# Tuning a helical minibinder against a bacterial nucleotidyl transferase domain

The starting design was a helical minibinder of 64 residues, set against a bacterial polymerase nucleotidyl transferase domain-containing protein. Nothing here rests on binding measurements; every structure and outcome is a prediction.

Target sequence: MHPEILRHRDAIAALCRRFGVTRLEVFGSAARGDDFDPARSDVDLLVEFEPGSQRDFAALVEFEEALETVFGRKVDVLERHVLMASHNYIRRRSILADARPFYTETRHAA

Starting binder: NPLFDYIDNFFQEVAENAGYMSKEEIEREYKEFFAEVRKRAKDKEEKEKVKRFARFFIKYFLAR

Predicted complex (target, then binder):
Amino acid sequence: MHPEILRHRDAIAALCRRFGVTRLEVFGSAARGDDFDPARSDVDLLVEFEPGSQRDFAALVEFEEALETVFGRKVDVLERHVLMASHNYIRRRSILADARPFYTETRHAA
Amino acid sequence: NPLFDYIDNFFQEVAENAGYMSKEEIEREYKEFFAEVRKRAKDKEEKEKVKRFARFFIKYFLAR
């Protein structure tokens, strides 16, 4: 994973907690790191939300905007359930093969 | 913002009925709706957010 992505780990974790994200993975060039252009490349993210915590598209738009502010570049958020419903199995397989864990909700008793 | 609430309601309506609609029907509804919404956006911020809503619509309902 490209170092320019890794440096934002804590800020991204805070956003994920705020928006009810349980899992966030990086895919595409940012995950591979070898064909990522720090000046121009978008960040492709695969996300899962808490059941029932986030269902409206206004919240998705706000989350993507917040991620773009943190990363300082365009971000493309894709929900896992949308990917799994896709008929394009070649693209689905490629995304899942590239995907690298970046944030996972840790269950803790307070 | 009433415009973004209006768009979100459209998404909810399509999501509830997508299983009973063809891709062509969904695409026609998309084109008609967002043509109107783009004309209603008042400033650069609203126009950019409308574009982002449209991109999510495509991903959820048209890029299957």
């Amino acid at each position: 994973m490209h170092p320019e992505i890794l440096r934002h780990r804590d800020a991204i974790a805070a956003l994920c907690r705020r928006f009810g994200v349980t899992r966030l993975e990086v895919f595409g060039s940012a995950a591979r790191g070898d064909d990522f252009d720090p000046a121009r490349s978008d960040v492709d993210l695969l996300v899962e939300f808490e059941p029932g915590s986030q269902r409206d598209f206004a919240a998705l738009v706000e989350f993507e905007e917040a991620l773009e502010t943190v990363f300082g570049r365009k971000v493309d958020v894709l929900e896992r359930h949308v990917l799994m419903a896709s008929h394009n199995y070649i693209r689905r397989r490629s995304i899942l093969a590239d995907a690298r864990p970046f944030y996972t909700e840790t269950r803790h008793a307070a | 913002n009433p415009l973004f609430d209006y768009i979100d309601n459209f998404f909810q309506e399509v999501a509830e009925n997508a299983g009973y609609m063809s891709k062509e029907e969904i695409e026609r509804e998309y084109k008609e709706f967002f043509a109107e919404v783009r004309k209603r956006a008042k400033d650069k911020e609203e126009k950019e957010k409308v574009k982002r809503f449209a991109r999510f619509f495509i991903k959820y309902f048209l890029a299957r």

The binder sat mainly on its third helix. Its aromatic residues F53, F56 and Y60 covered a nonpolar patch formed by target F57, A58, L60, V61 and V82. Alongside, binder K49, R52, R55 and K59 made salt bridges to an acidic rim of target E64, E65, E68 and D76. From helix 1, binder F11 leaned on target F57, while binder D8 hydrogen-bonded to that residue's backbone, close to the like charge of target D56.

## Step 1: M21L

The change M21L left predicted binding essentially unchanged. Neither methionine nor leucine made lasting contact with the target from this binder loop. The starting design remained the running best.

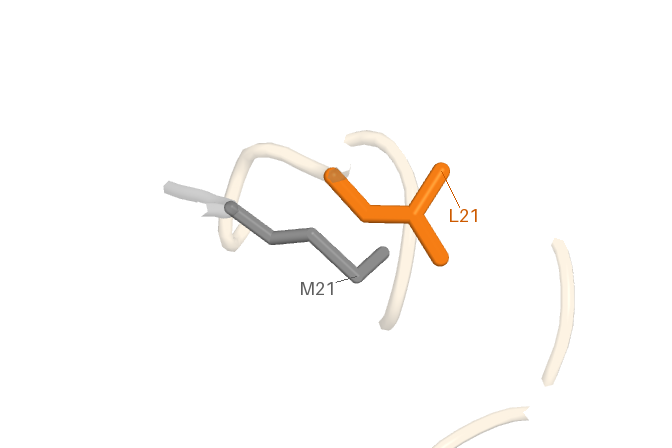
M21L, with the old side chain gray and the new one orange; target residues, blue in close-ups, are too distant to appear here. Each close-up shows one of several predicted models, with close polar atoms joined by dashes; some don't hold up in repeat predictions, and the text doesn't count them.

## Step 2: K49R

With K49R in helix 3, the design came out far ahead in the prediction. Lysine had rested on target V61 and paired with target E65; arginine kept only the V61 contact. Elsewhere, binder Q12 gained packing against target D56 and a hydrogen bond to the target F57 backbone, while binder R52 stopped packing against E65. Arginine's longer, flat-tipped side chain may have seated the binder differently, though its own contacts did not explain the gain. K49R was carried forward.

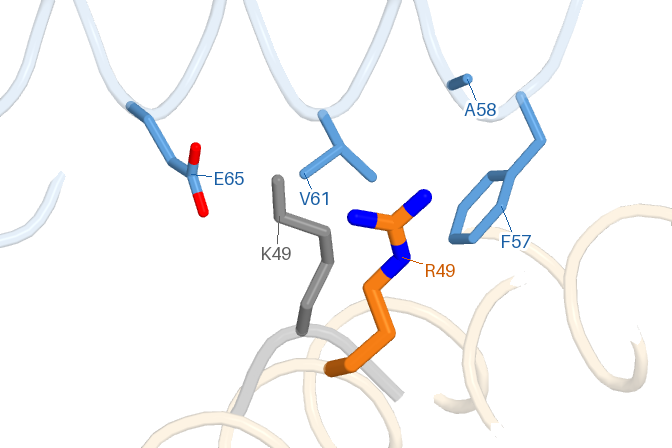
K49R beside target F57, A58, V61 and E65.

## Step 3: D8W, Q12N, F56L and K59Y

Together, D8W, Q12N, F56L and K59Y greatly reduced predicted binding, and the model could not place the binder reliably. Besides altering the helix 1 residues near target F57, they removed a ring from the nonpolar patch and a positive partner for target D76. No single change could be blamed, and none was kept.

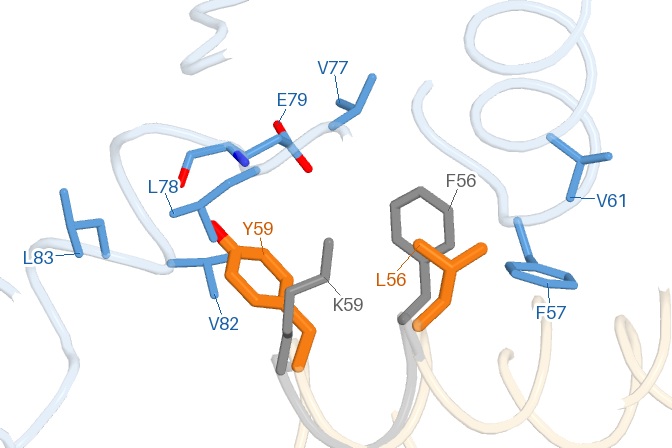
F56L and K59Y laid onto the earlier pose, near target residues including F57, V61, V77 and E79.

## Step 4: F53M

F53M underperformed badly in silico and was dropped. In the middle of helix 3, phenylalanine had pressed against target F57; methionine touched both F57 and A58. Binder Q12 lost its new contacts, and binder D8 returned to the vicinity of target D56. A flexible chain may have been a poor substitute for a rigid ring against the target's phenylalanine.

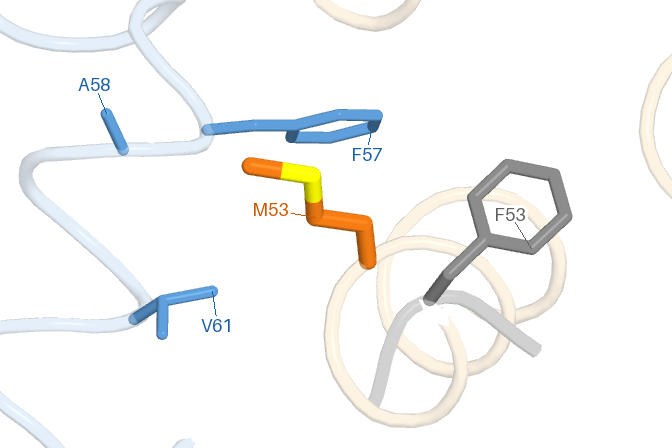
F53M with target F57, A58 and V61.

## Step 5: R55W

R55W made the design much less likely to bind, by the model. This helix 3 arginine had formed salt bridges with target E64 and D76. Tryptophan lay against D76 and hydrogen-bonded to it, but a neutral ring probably could not make up for the lost charge pairing. Arginine stayed.

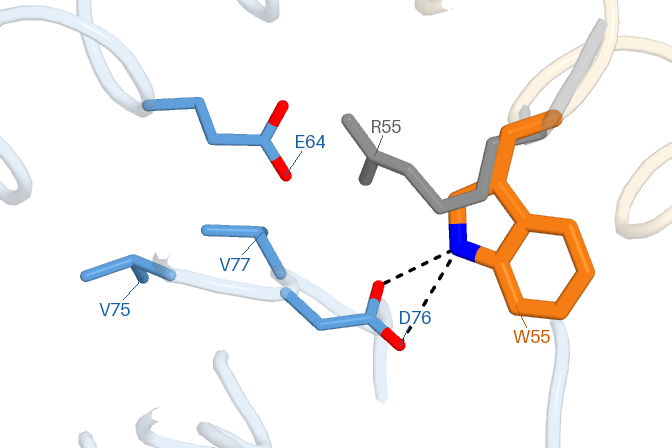
Binder R55W with target E64, V75, D76 and V77.

## Step 6: A41V, E45S, R49K and F56Y

The set A41V, E45S, R49K and F56Y came out far behind in the prediction, with no dependable binding pose. Binder A41 and E45 had lacked stable target contacts, so suspicion fell on the other changes. R49K undid the earlier gain, and F56Y added a hydroxyl to a ring lying against target F57, L60 and E64. Their effects were not separated, and the set was discarded.

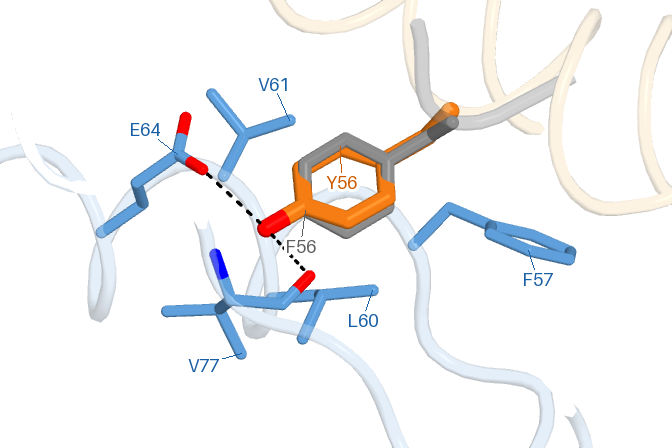
F56Y among target F57, L60, V61, E64 and V77.

## Step 7: R52H

Predicted binding was sharply reduced by R52H, and the binder's placement became uncertain. From helix 3, arginine had lain across target V61 and reached the carboxylates of E64, E65 and E68. Histidine, shorter and mostly neutral, was presumably unable to serve that acidic cluster. The running best stood.

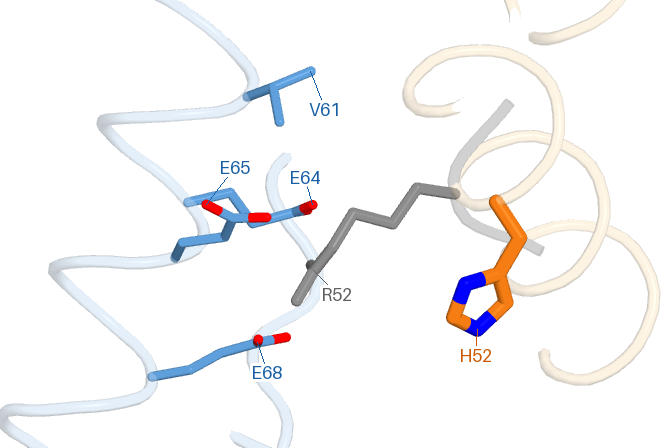
R52H with target V61, E64, E65 and E68.

## Step 8: R64N

R64N, at the binder's C-terminus, outperformed the running best in silico and was adopted. Arginine had only grazed target S86 and H87, and asparagine brushed those residues and N88 just as lightly. Such faint contacts did not explain the improvement.

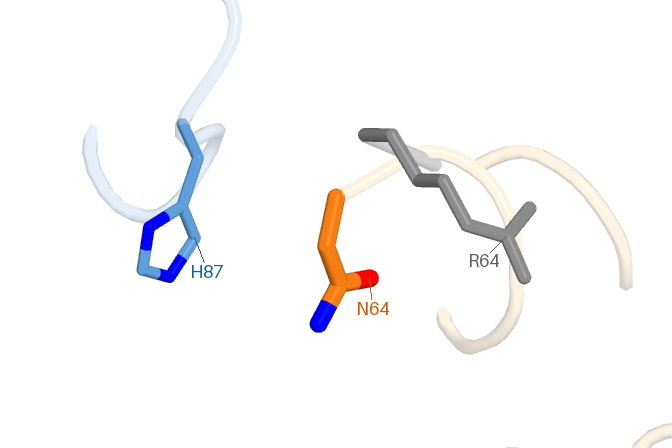
R64N near target H87.

## Step 9: F53M

Tried on the new running best, F53M came out far behind in the prediction. Methionine spread over target F57, A58 and V61, where phenylalanine had engaged only F57, and binder D8 again approached target D56. Touching more residues did not amount to a better predicted fit, and phenylalanine was retained.

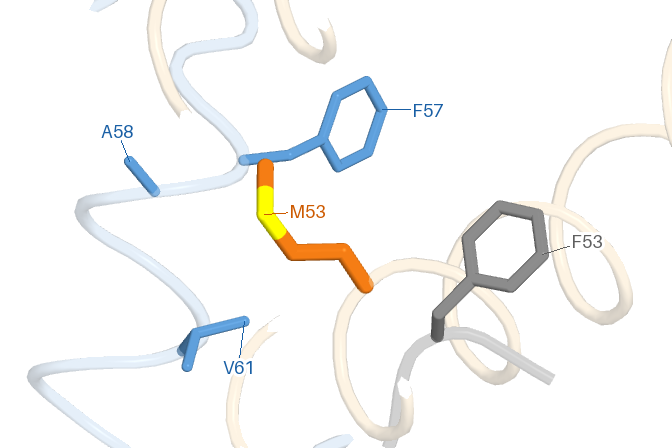
F53M against target F57, A58 and V61.

## Step 10: F11L, R49K, F53Q and K59E

With F11L, R49K, F53Q and K59E, the design was far less likely to bind, by the model, and no trustworthy complex emerged. F53Q put a polar amide where a ring had met target F57, while K59E turned the partner of target D76 into a like charge. Both were plausible causes, as was the reversal at position 49, but none was isolated. All were set aside.

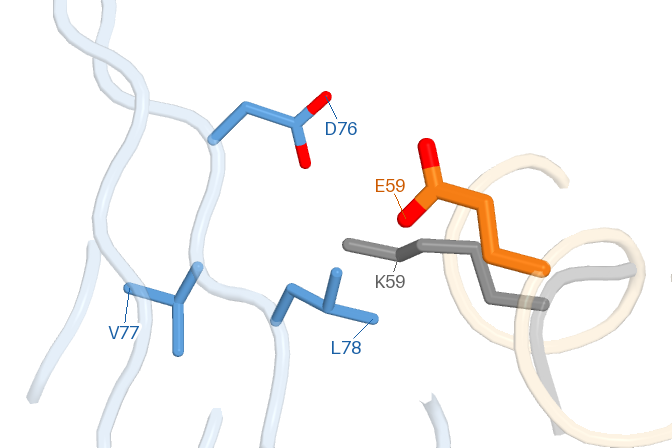
K59E laid onto the earlier pose, with target D76, V77 and L78.

## Step 11: Y60E

Y60E strongly reduced predicted binding and left the pose unresolved. Near the end of helix 3, tyrosine had nestled against target E79 and V82 and hydrogen-bonded to E79. Glutamate gave up the ring and would probably have repelled E79. The change was not kept.

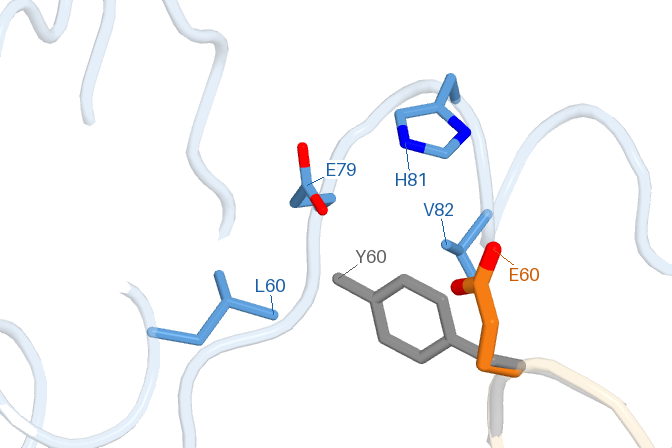
Y60E laid onto the earlier pose, with target L60, E79, H81 and V82.

## Step 12: D8N

D8N, in helix 1, underperformed by a wide margin in silico. Aspartate had only skimmed target F57 and A58, whereas asparagine hydrogen-bonded to the F57 backbone. Along helix 3 some contacts were gained, but binder R55 lost its salt bridge to target D76 and binder F56 came off target F57. Those losses may have outweighed the local benefit, and the running best was unchanged.

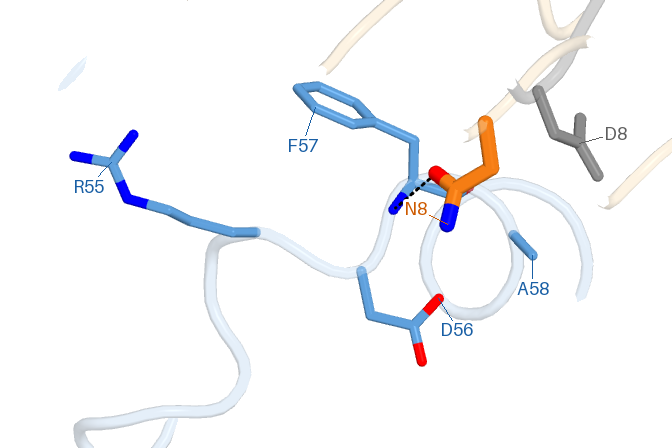
D8N with target R55, D56, F57 and A58.

## Step 13: F56K

The model rated F56K much less likely to bind and found no convincing placement for it. Phenylalanine had covered target F57, L60 and E64. Even with that glutamate nearby, lysine probably brought a charge into too nonpolar a setting, besides removing the ring's broad surface. It was rejected.

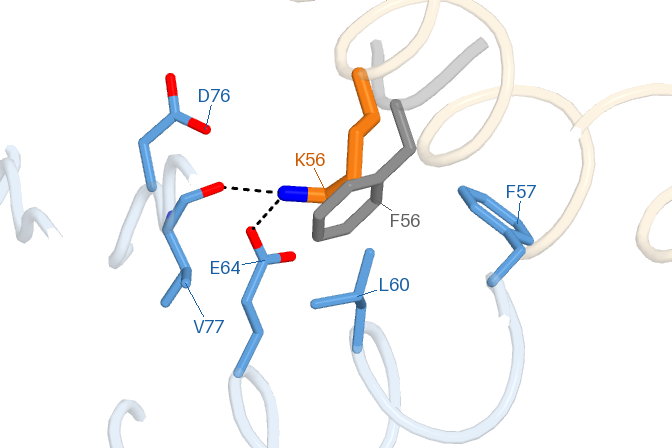
F56K with target F57, L60, E64, D76 and V77.

## Step 14: I7A, F11L, N17E and M21L

Combining I7A, F11L, N17E and M21L put the design far behind in the prediction. Alanine lost the contact that binder I7 had made with target F57, while leucine at position 11 preserved its own. Binder positions 17 and 21 stayed off the interface. Thinner cover over F57 was a reasonable but unproven explanation, and the combination was dropped.

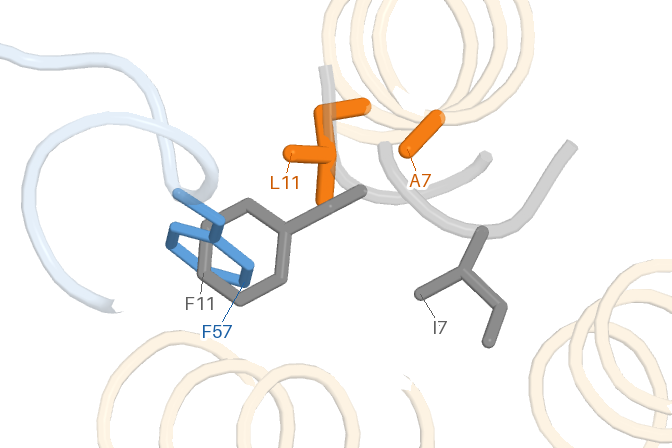
F11L and I7A around target F57.

## Step 15: R52K

R52K greatly reduced predicted binding, although it conserved the charge. Lysine still lay on target V61 and paired with E64 and E68, but met E65 through packing instead of a salt bridge. Together with step 7, this suggested that the cluster favored arginine's broad guanidinium group, which can engage several carboxylates at once. Binder R52 remained.

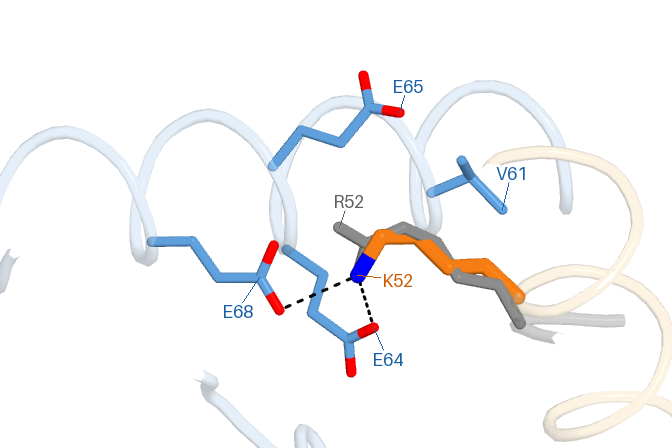
R52K facing target V61, E64, E65 and E68.

## Step 16: Y60K

Y60K underperformed severely in silico, yielding no reliable pose, and was discarded. In principle, lysine could have complemented target E79. With both charges now disfavored here, the likelier need was tyrosine's combination of a ring against target V82 and a hydrogen bond to E79.

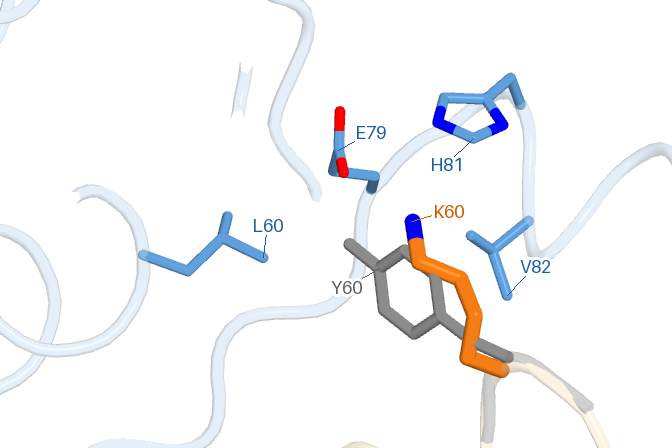
Y60K laid onto the earlier pose, beside target L60, E79, H81 and V82.

## Step 17: D8N, F11L, Q12M and E29K

With D8N, F11L, Q12M and E29K, predicted binding was improved, and the variant became the running best. Where aspartate had made only glancing contact, binder N8 fitted against target D56 and A58 and hydrogen-bonded to D56 and the backbones of F57 and A58. Binder M12 lay on target D56 and F57, where glutamine had just reached D56. Binder L11 kept the F57 contact, and position 29, in helix 2, stayed clear of the target.

Since D8N alone had come out far behind, its effect evidently depended on the accompanying changes. Its new neighbors may have let it settle against the target loop, but the credit belonged to the whole set.

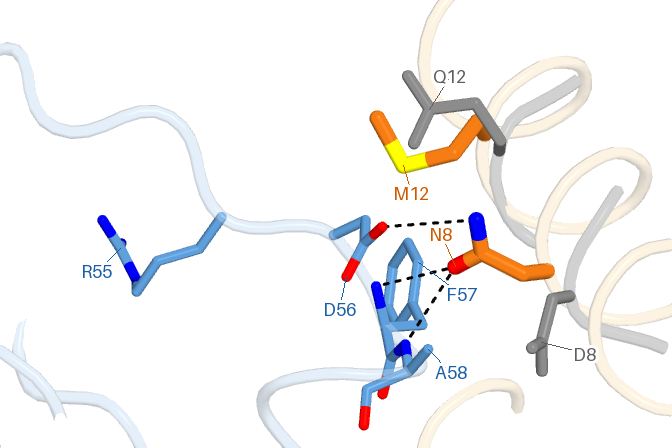
D8N and Q12M with target R55, D56, F57 and A58.

## Step 18: F53M

On this background, F53M made the design far less likely to bind, by the model. Phenylalanine had now spanned target F57, A58 and V61, and with methionine the binder had no well-defined position. Because binder D8 was gone, its repulsion with target D56 could not explain this loss, which strengthened the case for the ring itself. Binder F53 stayed.

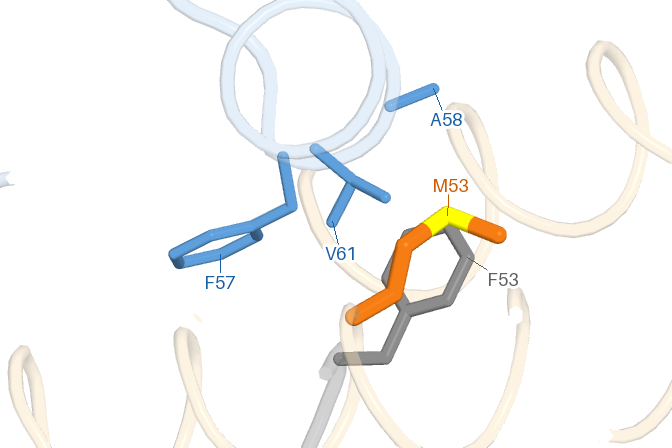
F53M beside target F57, A58 and V61.

## Step 19: R49K

The reversal R49K came out far behind in the prediction. Lysine kept the salt bridge to target E65 but lost arginine's contact with V61, and binder R52 no longer packed against target E64. As in step 2, arginine appeared to offer something beyond charge, perhaps in how it seated the helix. It was retained.

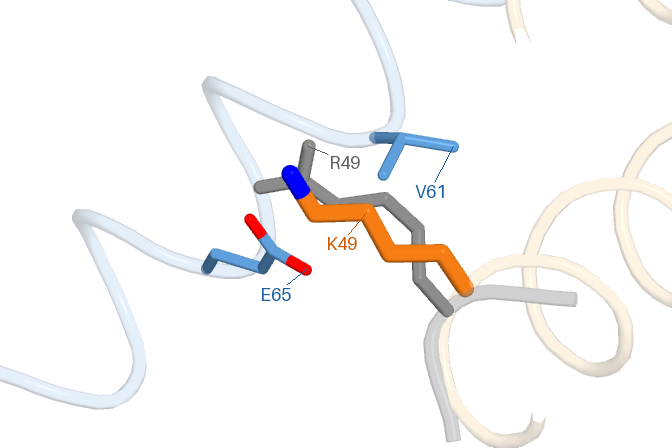
R49K with target V61 and E65.

## The final design

The overall best was the design from step 17, carrying D8N, F11L, Q12M, E29K, K49R and R64N. It far outperformed the start in silico, and its interface was predicted with confidence.

Final binder: NPLFDYINNFLMEVAENAGYMSKEEIERKYKEFFAEVRKRAKDKEEKERVKRFARFFIKYFLAN

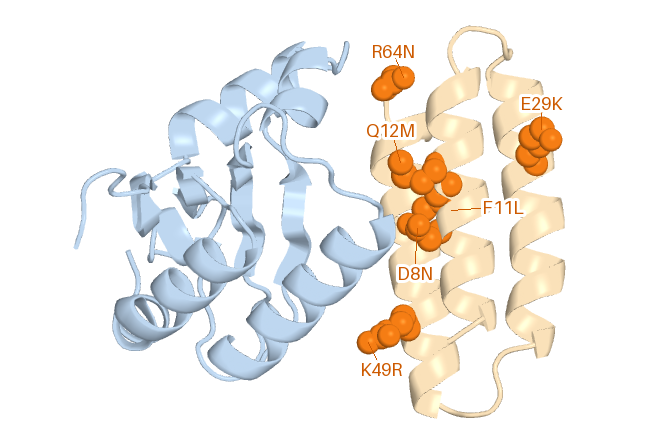
The final complex, with the target pale blue, the binder pale orange and side chains that differ from the start as orange spheres.

## What this target wants from a binder

The predictions favored an aromatic stripe on helix 3. Binder F53 and F56 covered the patch around target F57, L60 and V61, and binder Y60 extended that cover to target V82 while hydrogen-bonding to E79. Beside the stripe they favored positive residues: arginine over lysine at binder positions 49 and 52, facing the target's E64, E65 and E68 cluster, and arginine over tryptophan at 55. Binder K59 paired with target E64 and D76 and bonded to the V77 backbone, though it was never changed alone.

On helix 1, the favored arrangement was a neutral amide at position 8, bonded to the target backbone, together with nonpolar L11 and M12 around target F57. At the binder's C-terminus, asparagine was preferred to arginine for no clear structural reason.

The predictions argued against methionine at binder position 53, lysine at 56, either charge at 60, shorter substitutes for the arginines at 49 and 52, and D8N without its accompanying changes.